# An antibody against a carboxypeptidase regulatory-like domain

An arginine sits on a short helix of this target, just past a long, proline-rich loop, and both chains of the starting antibody reach it. The target is a carboxypeptidase regulatory-like domain-containing protein from Planctomycetaceae. Every structure and outcome here comes from computer modelling, and none has been tested in the laboratory.

The target: MGTVSGVLKIDNKEFSSGEIHLTSVDQGAGASANLTAGGAFQIDGKLPVGDYKVYITKPSLGDVPPSEDGNPELRQPLKDVAKKYQSEATTDKVVTVSEGANTLDVELTP

The starting antibody Fv: VH: QVQLQQPGAELVQPGTSVRLSCKASGYTFTKYLMHWVKQRPGQGLEWIGEIWVRWDYANYNEKFKTKATLTVDKSSSTAYMQLSSLTSEDSAVYYCTRYDHHTDGFDYWGQGTLVTVSA VL: DIQMTQSPASLSASVGETVTITCRASGNVDDNVAWYQQKQGKSPQLLVYNGVILADGVPSRFSGSESGTQYSLKINSLQPEDFGSYYCQHSFYLPFTFGSGTKLELK

Computed backbone of the complex, before any changes:
């Protein structure tokens, strides 16, 4: 079991929008965390040791106040995240969780 | 595990109202929007409107603004759509469907309620 | 309101063939386009979102593509379970609208 935190960068720039997801390649485990200032993230709890696919999604909309126009700007795709990284099925980014504390420097390409 | 449970059918008389239910389970109801979609027999899909569940706030397709009223009961995780002043044009299958902001798509659908407006 | 012009309205094909269905948006939808499959008597199921991203559990023979305001769904090597109706839909400006549908039938 390992704890996980880290920083997400895209094209060497910290990326602070949305959620980062880690899904185990072979153990049926997964977790997600919000991205915060500086691209920082922290997974609550511990994950089994192993390899994890990484993908990025938009933040949850349910806690955002509504408007008459339906908030179309909040519905835009993540333009700064390559589409392959926006789904578990298409991402090729893999990170490794080791026993103990993991501080991951996650780098995605444009 | 996400499920949206709708009654299968409603037989109603013209000029009356009906309230359709959609019981959600397997997720945190207030974190998502619920949408409603109409489909007349052998025809395509029409978007009726959305409800922002946490806020109990609805936006409507102008076509349905005087026909449909969307509400929620957060304590029972149930969305409702009331259809008023029913006519034969309202005979259709009505779906509730969850809007997933991560995909901007309707990722889970109820089985639909067939509303039949008979003379 | 943004309209989704879907074609063809119907399509006959055999198992093993490859088919393409298209939708054109009448305005900018910022790639917020989804594709749904609806089998006879069933509710719609999400296939593709954001124009090109396959939903979880959807076979890789399905693919979405985009060019400007045109969006396409391609089904390689049709299987018996692929026959049914297909709809595109935008989810950008209200109201959300669906294409008129494509009925894919066994030849």
């Amino acid at each position: 079991m390992g704890t996980v935190s880290g920083v997400l960068k895209i094209d060497n720039k910290e990326f602070s929008s949305g959620e980062i997801h880690l899904t185990s390649v072979d153990q049926g485990a997964g977790a997600s965390a919000n991205l915060t200032a500086g691209g920082a993230f922290q997974i609550d709890g511990k994950l089994p040791v192993g390899d994890y696919k990484v993908y990025i999604t938009k933040p949850s909309l349910g806690d955002v106040p509504p408007s008459e126009d339906g908030n179309p700007e909040l519905r835009q795709p993540l333009k700064d995240v390559a589409k392959k990284y926006q789904s578990e099925a298409t991402t090729d980014k893999v990170v490794t969780v080791s026993e103990g504390a993991n501080t991951l420097d996650v780098e995605l390409t444009p | 595990q996400v499920q949206l449970q709708q009654p299968g059918a409603e037989l109603v008389q013209p000029g009356t109202s009906v309230r359709l239910s959609c019981k959600a389970s397997g997720y945190t109801f207030t974190k998502y929007l619920m949408h409603w979609v109409k489909q007349r027999p052998g025809q395509g899909l029409e978007w009726i409107g959305e409800i922002w569940v946490r806020w109990d706030y609805a936006n409507y397709n102008e076509k349905f603004k005087t026909k449909a009223t969307l509400t929620v009961d957060k304590s029972s995780s149930t969305a409702y759509m009331q259809l008023s002043s029913l006519t034969s044009e309202d005979s259709a299958v009505y779906y509730c469907t969850r809007y997933d902001h991560h995909t901007d798509g309707f990722d889970y659908w109820g089985q639909g309620t067939l509303v039949t407006v008979s003379a | 309101d943004i309209q989704m012009t879907q074609s063809p309205a119907s399509l006959s094909a055999s198992v093993g063939e490859t088919v393409t269905i298209t939708c054109r948006a009448s305005g900018n939808v910022d790639d917020n386009v989804a594709w749904y499959q609806q089998k006879q008597g069933k509710s719609p199921q999400l296939l593709v979102y954001n124009g090109v991203i396959l939903a979880d559990g959807v076979p890789s023979r399905f693919s979405g593509s985009e060019s400007g305001t045109q969006y396409s769904l391609k089904i390689n090597s049709l299987q018996p379970e692929d026959f049914g109706s297909y709809y595109c839909q935008h989810s950008f400006y209200l109201p959300f609208t669906f294409g008129s549908g494509t009925k894919l039938e066994l030849k």

Numbering is sequential along each chain, with no antibody scheme. HC and LC mark the binder's heavy and light chains, and residues without either mark belong to the target. That arginine is Arg75, salt-bridged to HC Glu50. Each round is compared with the parent sequence, the best design up to that point.

## The light-chain rim and CDR-H2

What happens when CDR-L1 gives up a charge through LC D30N? The design draws level with the parent sequence in silico. LC Asp30 forms a salt bridge with Lys79, whereas the neutral amide rests against Pro77. The bridge appears dispensable, but the change is not kept.

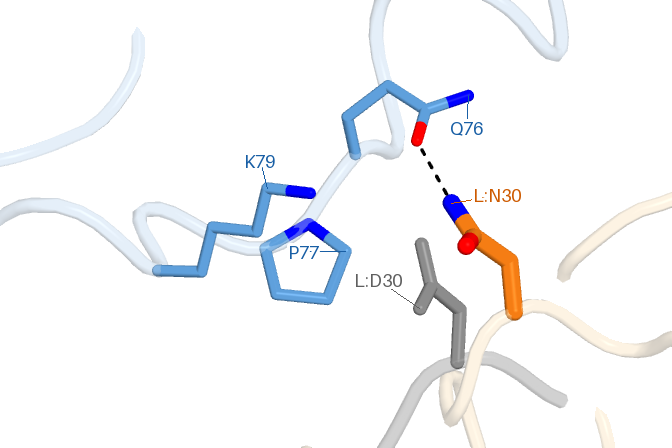
LC D30N beside Gln76, Pro77 and Lys79, with the old side chain gray, the new one orange and the target's residues blue. These views use one predicted model apiece and draw its polar contacts as dashes; the text follows the consensus of the predictions, so the two can differ.

How does HC N59R fare alongside the framework change LC Y49V? The pair comes out behind in the prediction. In CDR-H2, HC Asn59 hydrogen-bonds to the Ser67 backbone and leans on Glu68; arginine trades both for contact with Gly70. Valine loses LC Tyr49's faint touch on Gln86 and Ser87, and HC Tyr99 loses its hydrogen bond to Arg75. Either change could be responsible.

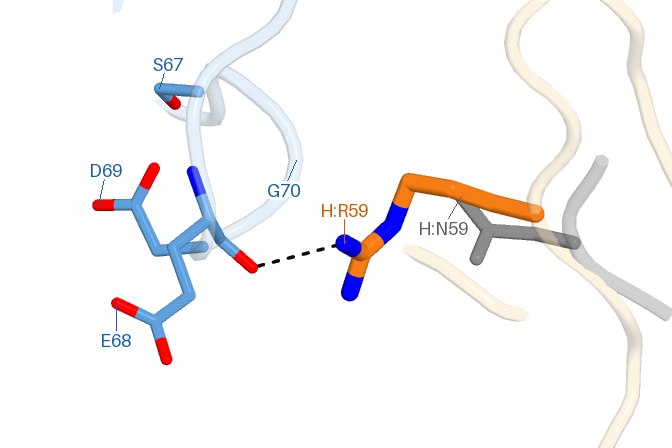
HC N59R beside Ser67, Glu68, Asp69 and Gly70.

Does LC L54V, in CDR-L2, make a difference? It leaves the prediction about where it was. Neither side chain keeps in contact with the target, which probably explains the indifference.

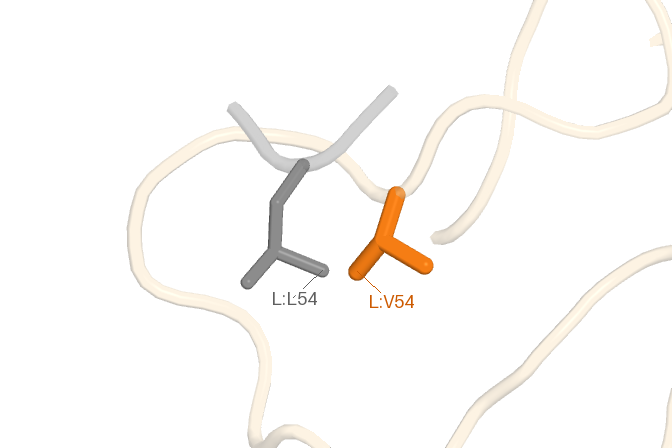
LC L54V, with no target residue near enough to draw.

What does HC Y57Q do in CDR-H2? It ties with the parent sequence in silico. The tyrosine lies against Pro66 and Ser67, and glutamine retains only Pro66. An aromatic ring seems optional here.

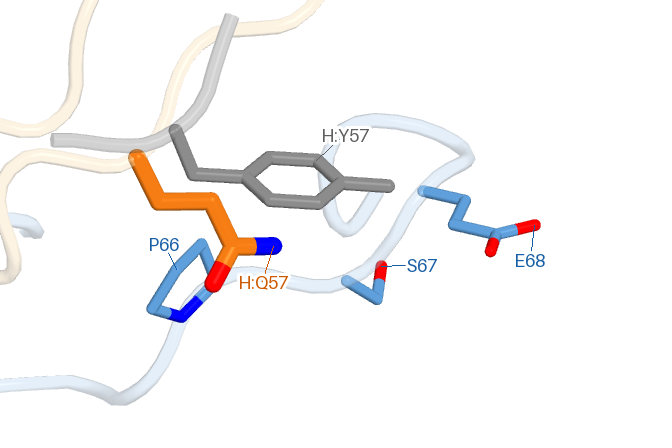
HC Y57Q beside Pro66, Ser67 and Glu68.

## CDR-H3 and the proline-rich loop

What comes of a larger ring in CDR-H3, with HC H102Y? The prediction puts it on a par with the parent sequence. Histidine contacts Thr57 on a target strand, and tyrosine also reaches His21. Meanwhile HC Trp52 slips off Val64, so the gain may be offset.

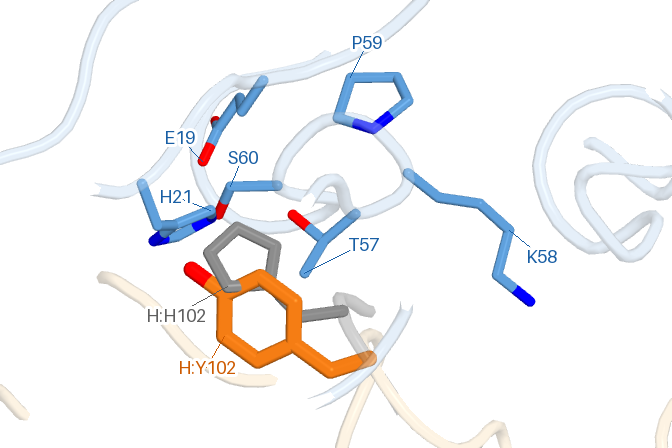
HC H102Y near Glu19, His21, Thr57 and Ser60.

And the neighboring HC H101Y, combined with LC V52I? Again the design holds level in silico. HC His101 hydrogen-bonds to the Pro59 backbone and touches Ser60 and Leu61. Tyrosine gives up the bond and lies against Leu61 and Leu74, while new backbone bonds from CDR-H2 may compensate. LC Ile52 meets Lys83 as valine does.

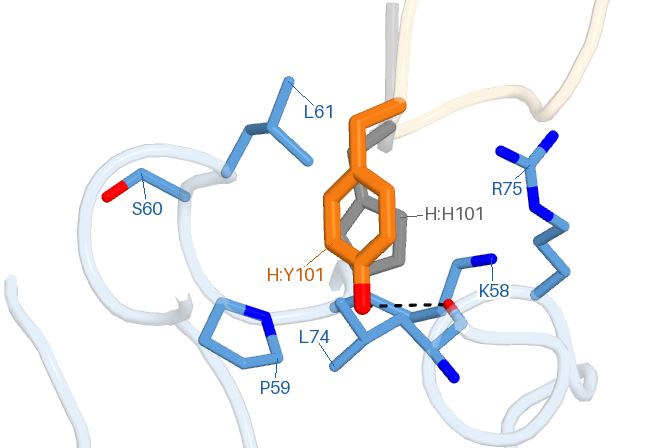
HC H101Y near Pro59, Ser60, Leu61 and Leu74.

Where do HC Y57P and LC Y49T take the design? It underperforms in silico, and the model cannot place the antibody reliably. Proline could distort CDR-H2 where tyrosine meets Pro66 and Ser67. Yet LC Tyr49 is also replaced, as in the earlier pair that fell behind, so it may matter more than its light contact suggests.

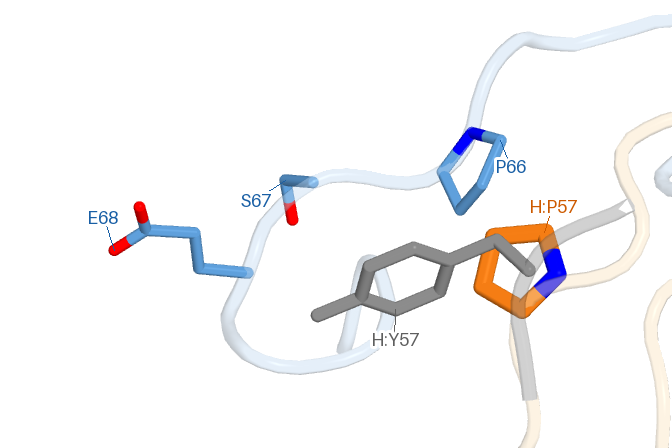
HC Y57P beside Pro66, Ser67 and Glu68.

What follows from shrinking one side chain and enlarging another, with HC W52V and LC Y93W? The pair comes out even in the prediction. HC Trp52 spans Leu61, Val64, Pro65, Pro66 and Asn71, while valine keeps only Pro66. In CDR-L3, either ring sits against Pro72. HC Tyr57 gains a bond to the Glu68 backbone, but the contacts hardly explain why losing so much packing costs nothing overall.

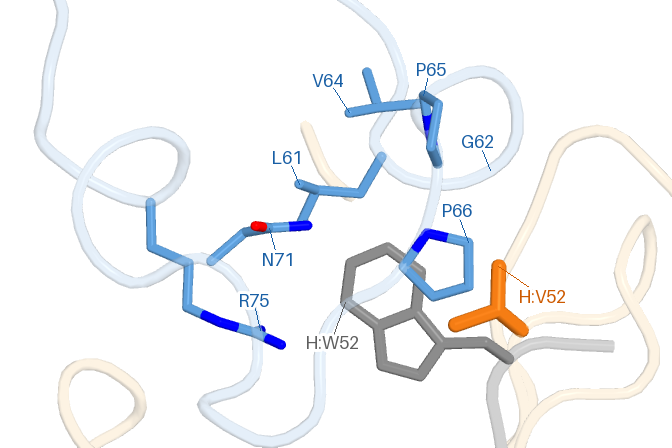
HC W52V near Leu61, Val64, Pro65, Pro66 and Asn71.

Do HC Y32G and LC S91E shift anything? In silico, there is no appreciable change. HC position 32 has no lasting target contact in either form, and LC Glu91 merely grazes Arg75, as serine does. The added acid forms no salt bridge, and the starting design remains the parent sequence.

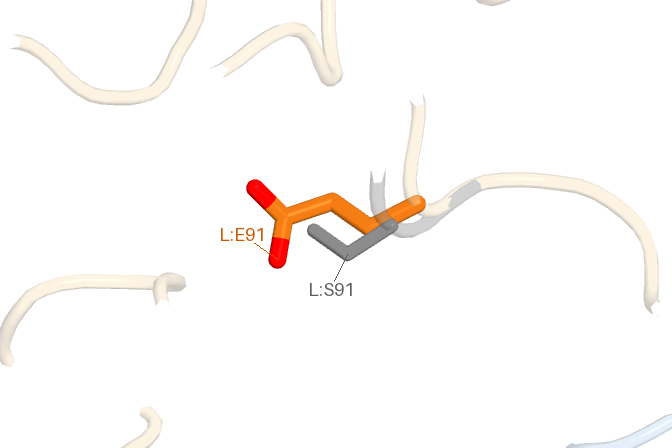
LC S91E, with no target residue near enough to draw.

How do HC N59E and HC H101L perform together? They come out far behind in the prediction, with no dependable binding pose. Glutamate replaces the amide that bonds to Ser67 and brings negative charge toward Glu68, while leucine's side chain cannot hydrogen-bond to Pro59. Tyrosine also lacks that Pro59 bond and ties, which casts some suspicion on HC position 59, though neither change is isolated.

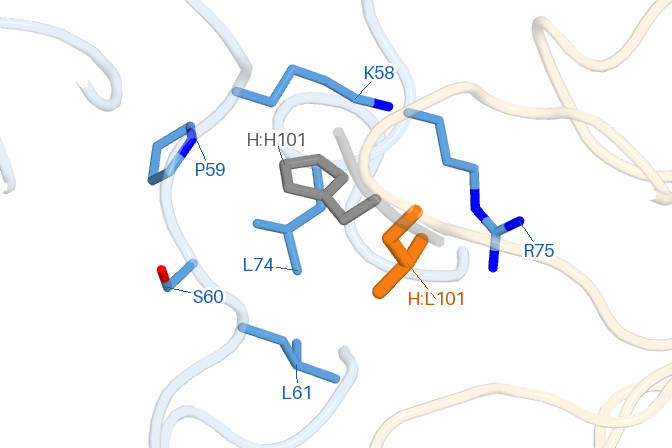
HC H101L near Pro59, Ser60, Leu61 and Leu74.

What about HC H101N on its own? It outperforms the parent sequence in silico and is carried forward. Asparagine keeps histidine's bond to the Pro59 backbone, adds one to the Leu74 backbone, and nestles against Lys58 and Leu61. The small amide probably helps by tying the long loop and the helix to a single point on the binder.

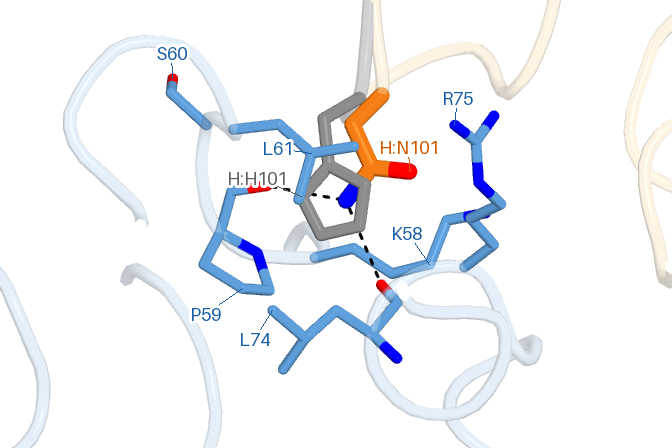
HC H101N near Lys58, Pro59, Leu61 and Leu74.

## Around Arg75, Asp63 and the lysines

What is the effect of HC Y57F with LC N32E? The pair comes out ahead in the prediction, and both changes join the parent sequence. Phenylalanine keeps tyrosine's contacts with Pro66, Ser67 and Glu68. In CDR-L1, LC Asn32 by now only brushes the target, whereas glutamate settles against Arg75 and Pro77. An acid plausibly suits this basic patch, but the credit cannot be divided.

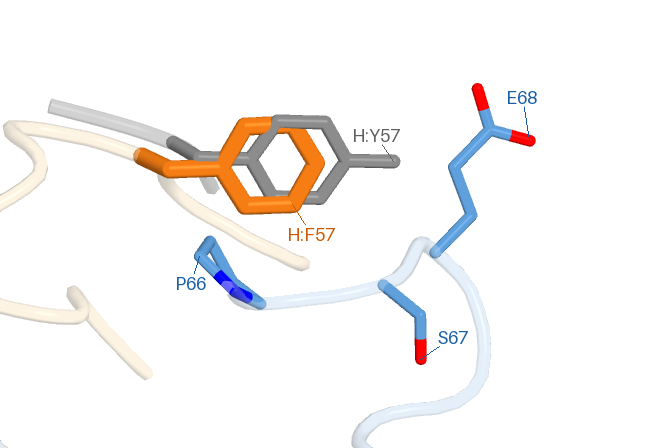
HC Y57F beside Pro66, Ser67 and Glu68.

Where does the design land with HC W55Y and HC N101H? It underperforms by a wide margin in silico. HC Trp55 hydrogen-bonds to the Gly62 and Val64 backbone; tyrosine still covers Val64, Pro65 and Pro66 but loses those bonds. The returning histidine loses asparagine's bonds to Pro59 and Leu74. Undoing HC H101N probably explains part of the drop, and losing the indole may add to it.

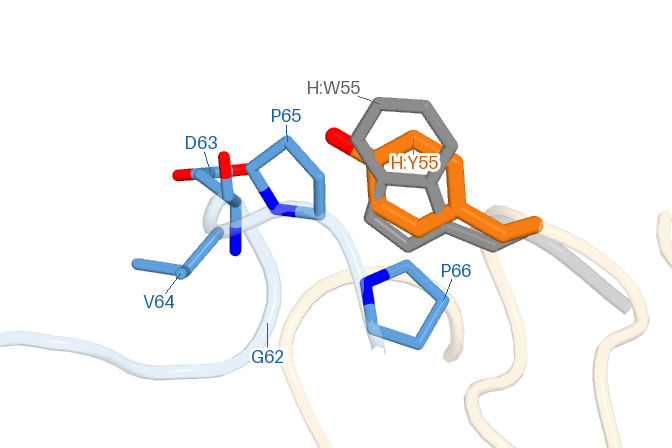
HC W55Y along Gly62, Asp63, Val64, Pro65 and Pro66.

How do LC V52Q and LC F96W compare? They fall behind the parent sequence in the prediction. Glutamine scarcely reaches Lys83, which valine sits against. In CDR-L3, tryptophan contacts Arg75 as phenylalanine does. Weaker packing or crowding by the larger ring could be the cause.

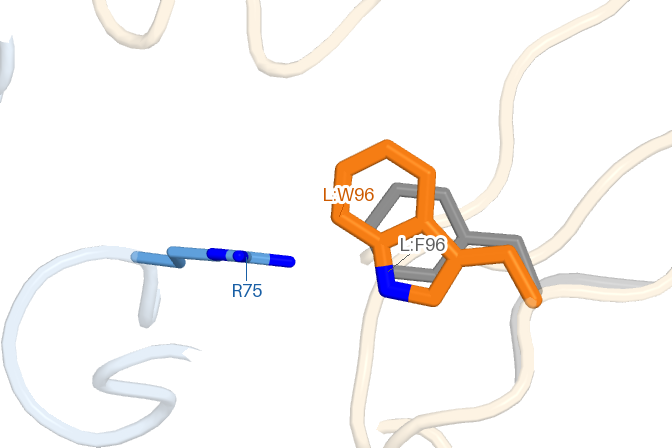
LC F96W beside Arg75.

What does LC L94R bring to CDR-L3? It underperforms heavily in silico, and no trustworthy pose emerges. Leucine lies against Asp69 and Gly70. Arginine might seem a natural partner for that acidic turn, but the result suggests that a compact, nonpolar side chain fits better than a long, charged one.

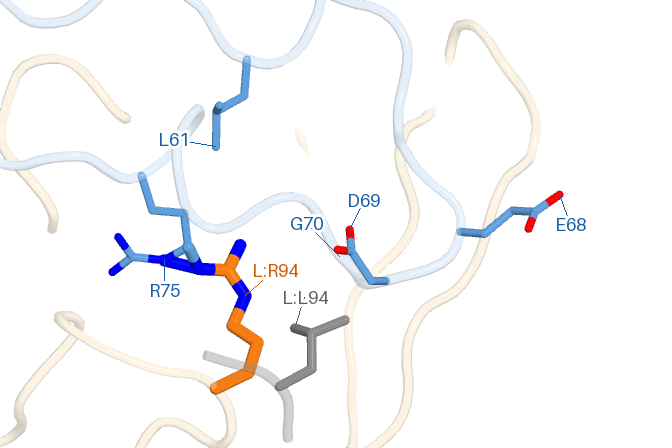
LC L94R near Glu68, Asp69, Gly70 and Arg75.

Are the conservative changes HC R54K and HC N101T interchangeable with the residues they replace, or do they move the result? The pair comes out behind in the prediction. Lysine retains the salt bridge to Asp63 but not arginine's packing against it. Threonine bonds to the Pro59 backbone but misses Leu74. That fits the proposed bridging role of HC Asn101, although either change could contribute.

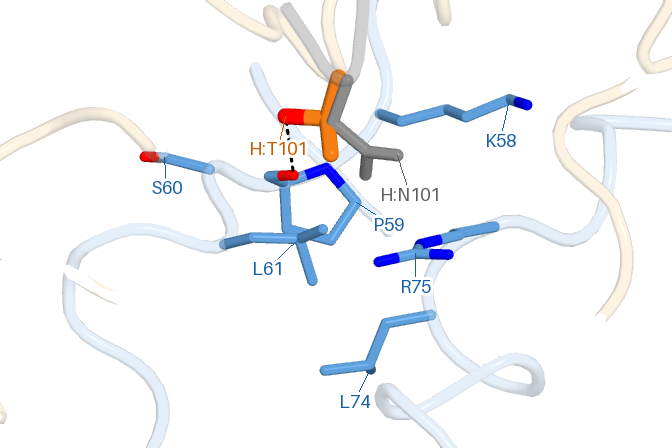
HC N101T near Pro59, Leu61, Leu74 and Arg75.

What happens when HC D104G removes a CDR-H3 side chain? The design outperforms the parent sequence in silico and replaces it. Aspartate forms a salt bridge with Lys58 and touches Arg75, while glycine hardly meets the target. LC Glu32 now takes over the bridge to Lys58, and HC His102 gains contact with His21 and Ser60. Perhaps the two acids were competing, or glycine lets the loop settle more closely.

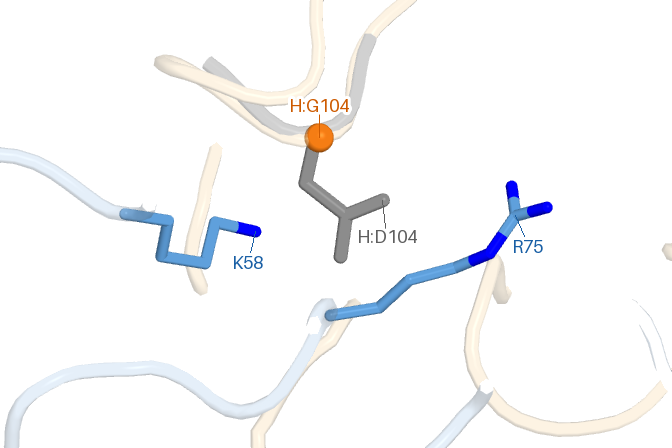
HC D104G beside Lys58 and Arg75.

What results from HC K31E together with LC I53L? This pair comes out ahead in the prediction and is kept. In CDR-H1, HC Lys31 is by now salt-bridged to Asp63; glutamate gives that up, and its backbone bonds to Ser60. In CDR-L2, leucine keeps isoleucine's contact with Gln86 but leaves Lys83. Since contacts are mostly lost, they do not explain the gain.

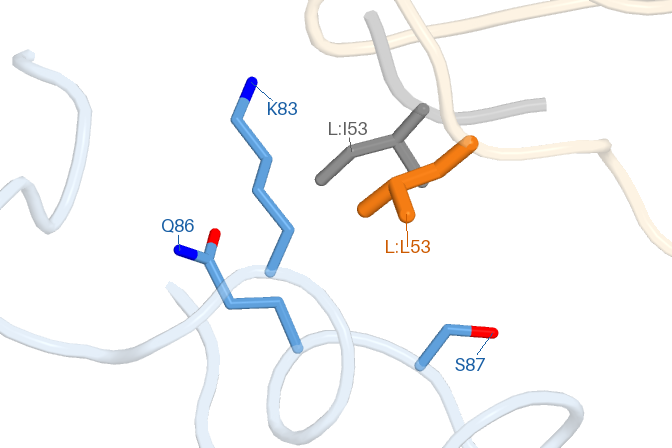
LC I53L beside Lys83, Gln86 and Ser87.

## The whole interface

The best design carries HC K31E, Y57F, H101N and D104G, with LC N32E and I53L. It comes out far ahead of the start in the prediction, and its interface is modelled with confidence.

Its sequence: VH: QVQLQQPGAELVQPGTSVRLSCKASGYTFTEYLMHWVKQRPGQGLEWIGEIWVRWDFANYNEKFKTKATLTVDKSSSTAYMQLSSLTSEDSAVYYCTRYDNHTGGFDYWGQGTLVTVSA VL: DIQMTQSPASLSASVGETVTITCRASGNVDDEVAWYQQKQGKSPQLLVYNGVLLADGVPSRFSGSESGTQYSLKINSLQPEDFGSYYCQHSFYLPFTFGSGTKLELK

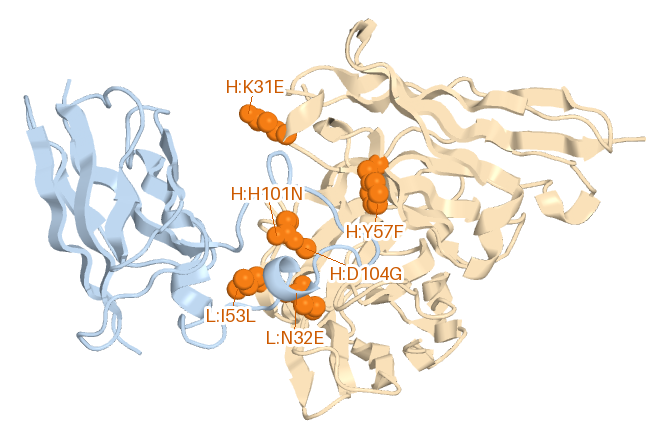
The final complex, with the target pale blue, the binder pale orange and the side chains that differ from the start as orange spheres.

So what does this target want? The predictions favor small amides that bond to its backbone: HC Asn101 linking Pro59 and Leu74, and, less certainly, HC Asn59 at Ser67. Along the proline-rich loop they favor keeping HC Trp55 and the compact, nonpolar LC Leu94. HC Trp52 and Phe57 also cover this loop, though smaller residues at those positions can hold level.

Charge is favored in particular places: HC Glu50 at Arg75, HC Arg54 at Asp63, and LC Glu32 at Lys58, with glycine making room at HC position 104. LC Asp30 and Asp31 meet Lys79 and Lys83 at the rim.

The clearest thing to avoid is arginine at LC position 94. Evidence from paired changes also argues against charge at HC position 59, proline at HC position 57, a larger ring at LC position 96, and replacing LC Tyr49. Salt bridges alone are a poor guide to predicted binding, since a design can give one up and still come out ahead.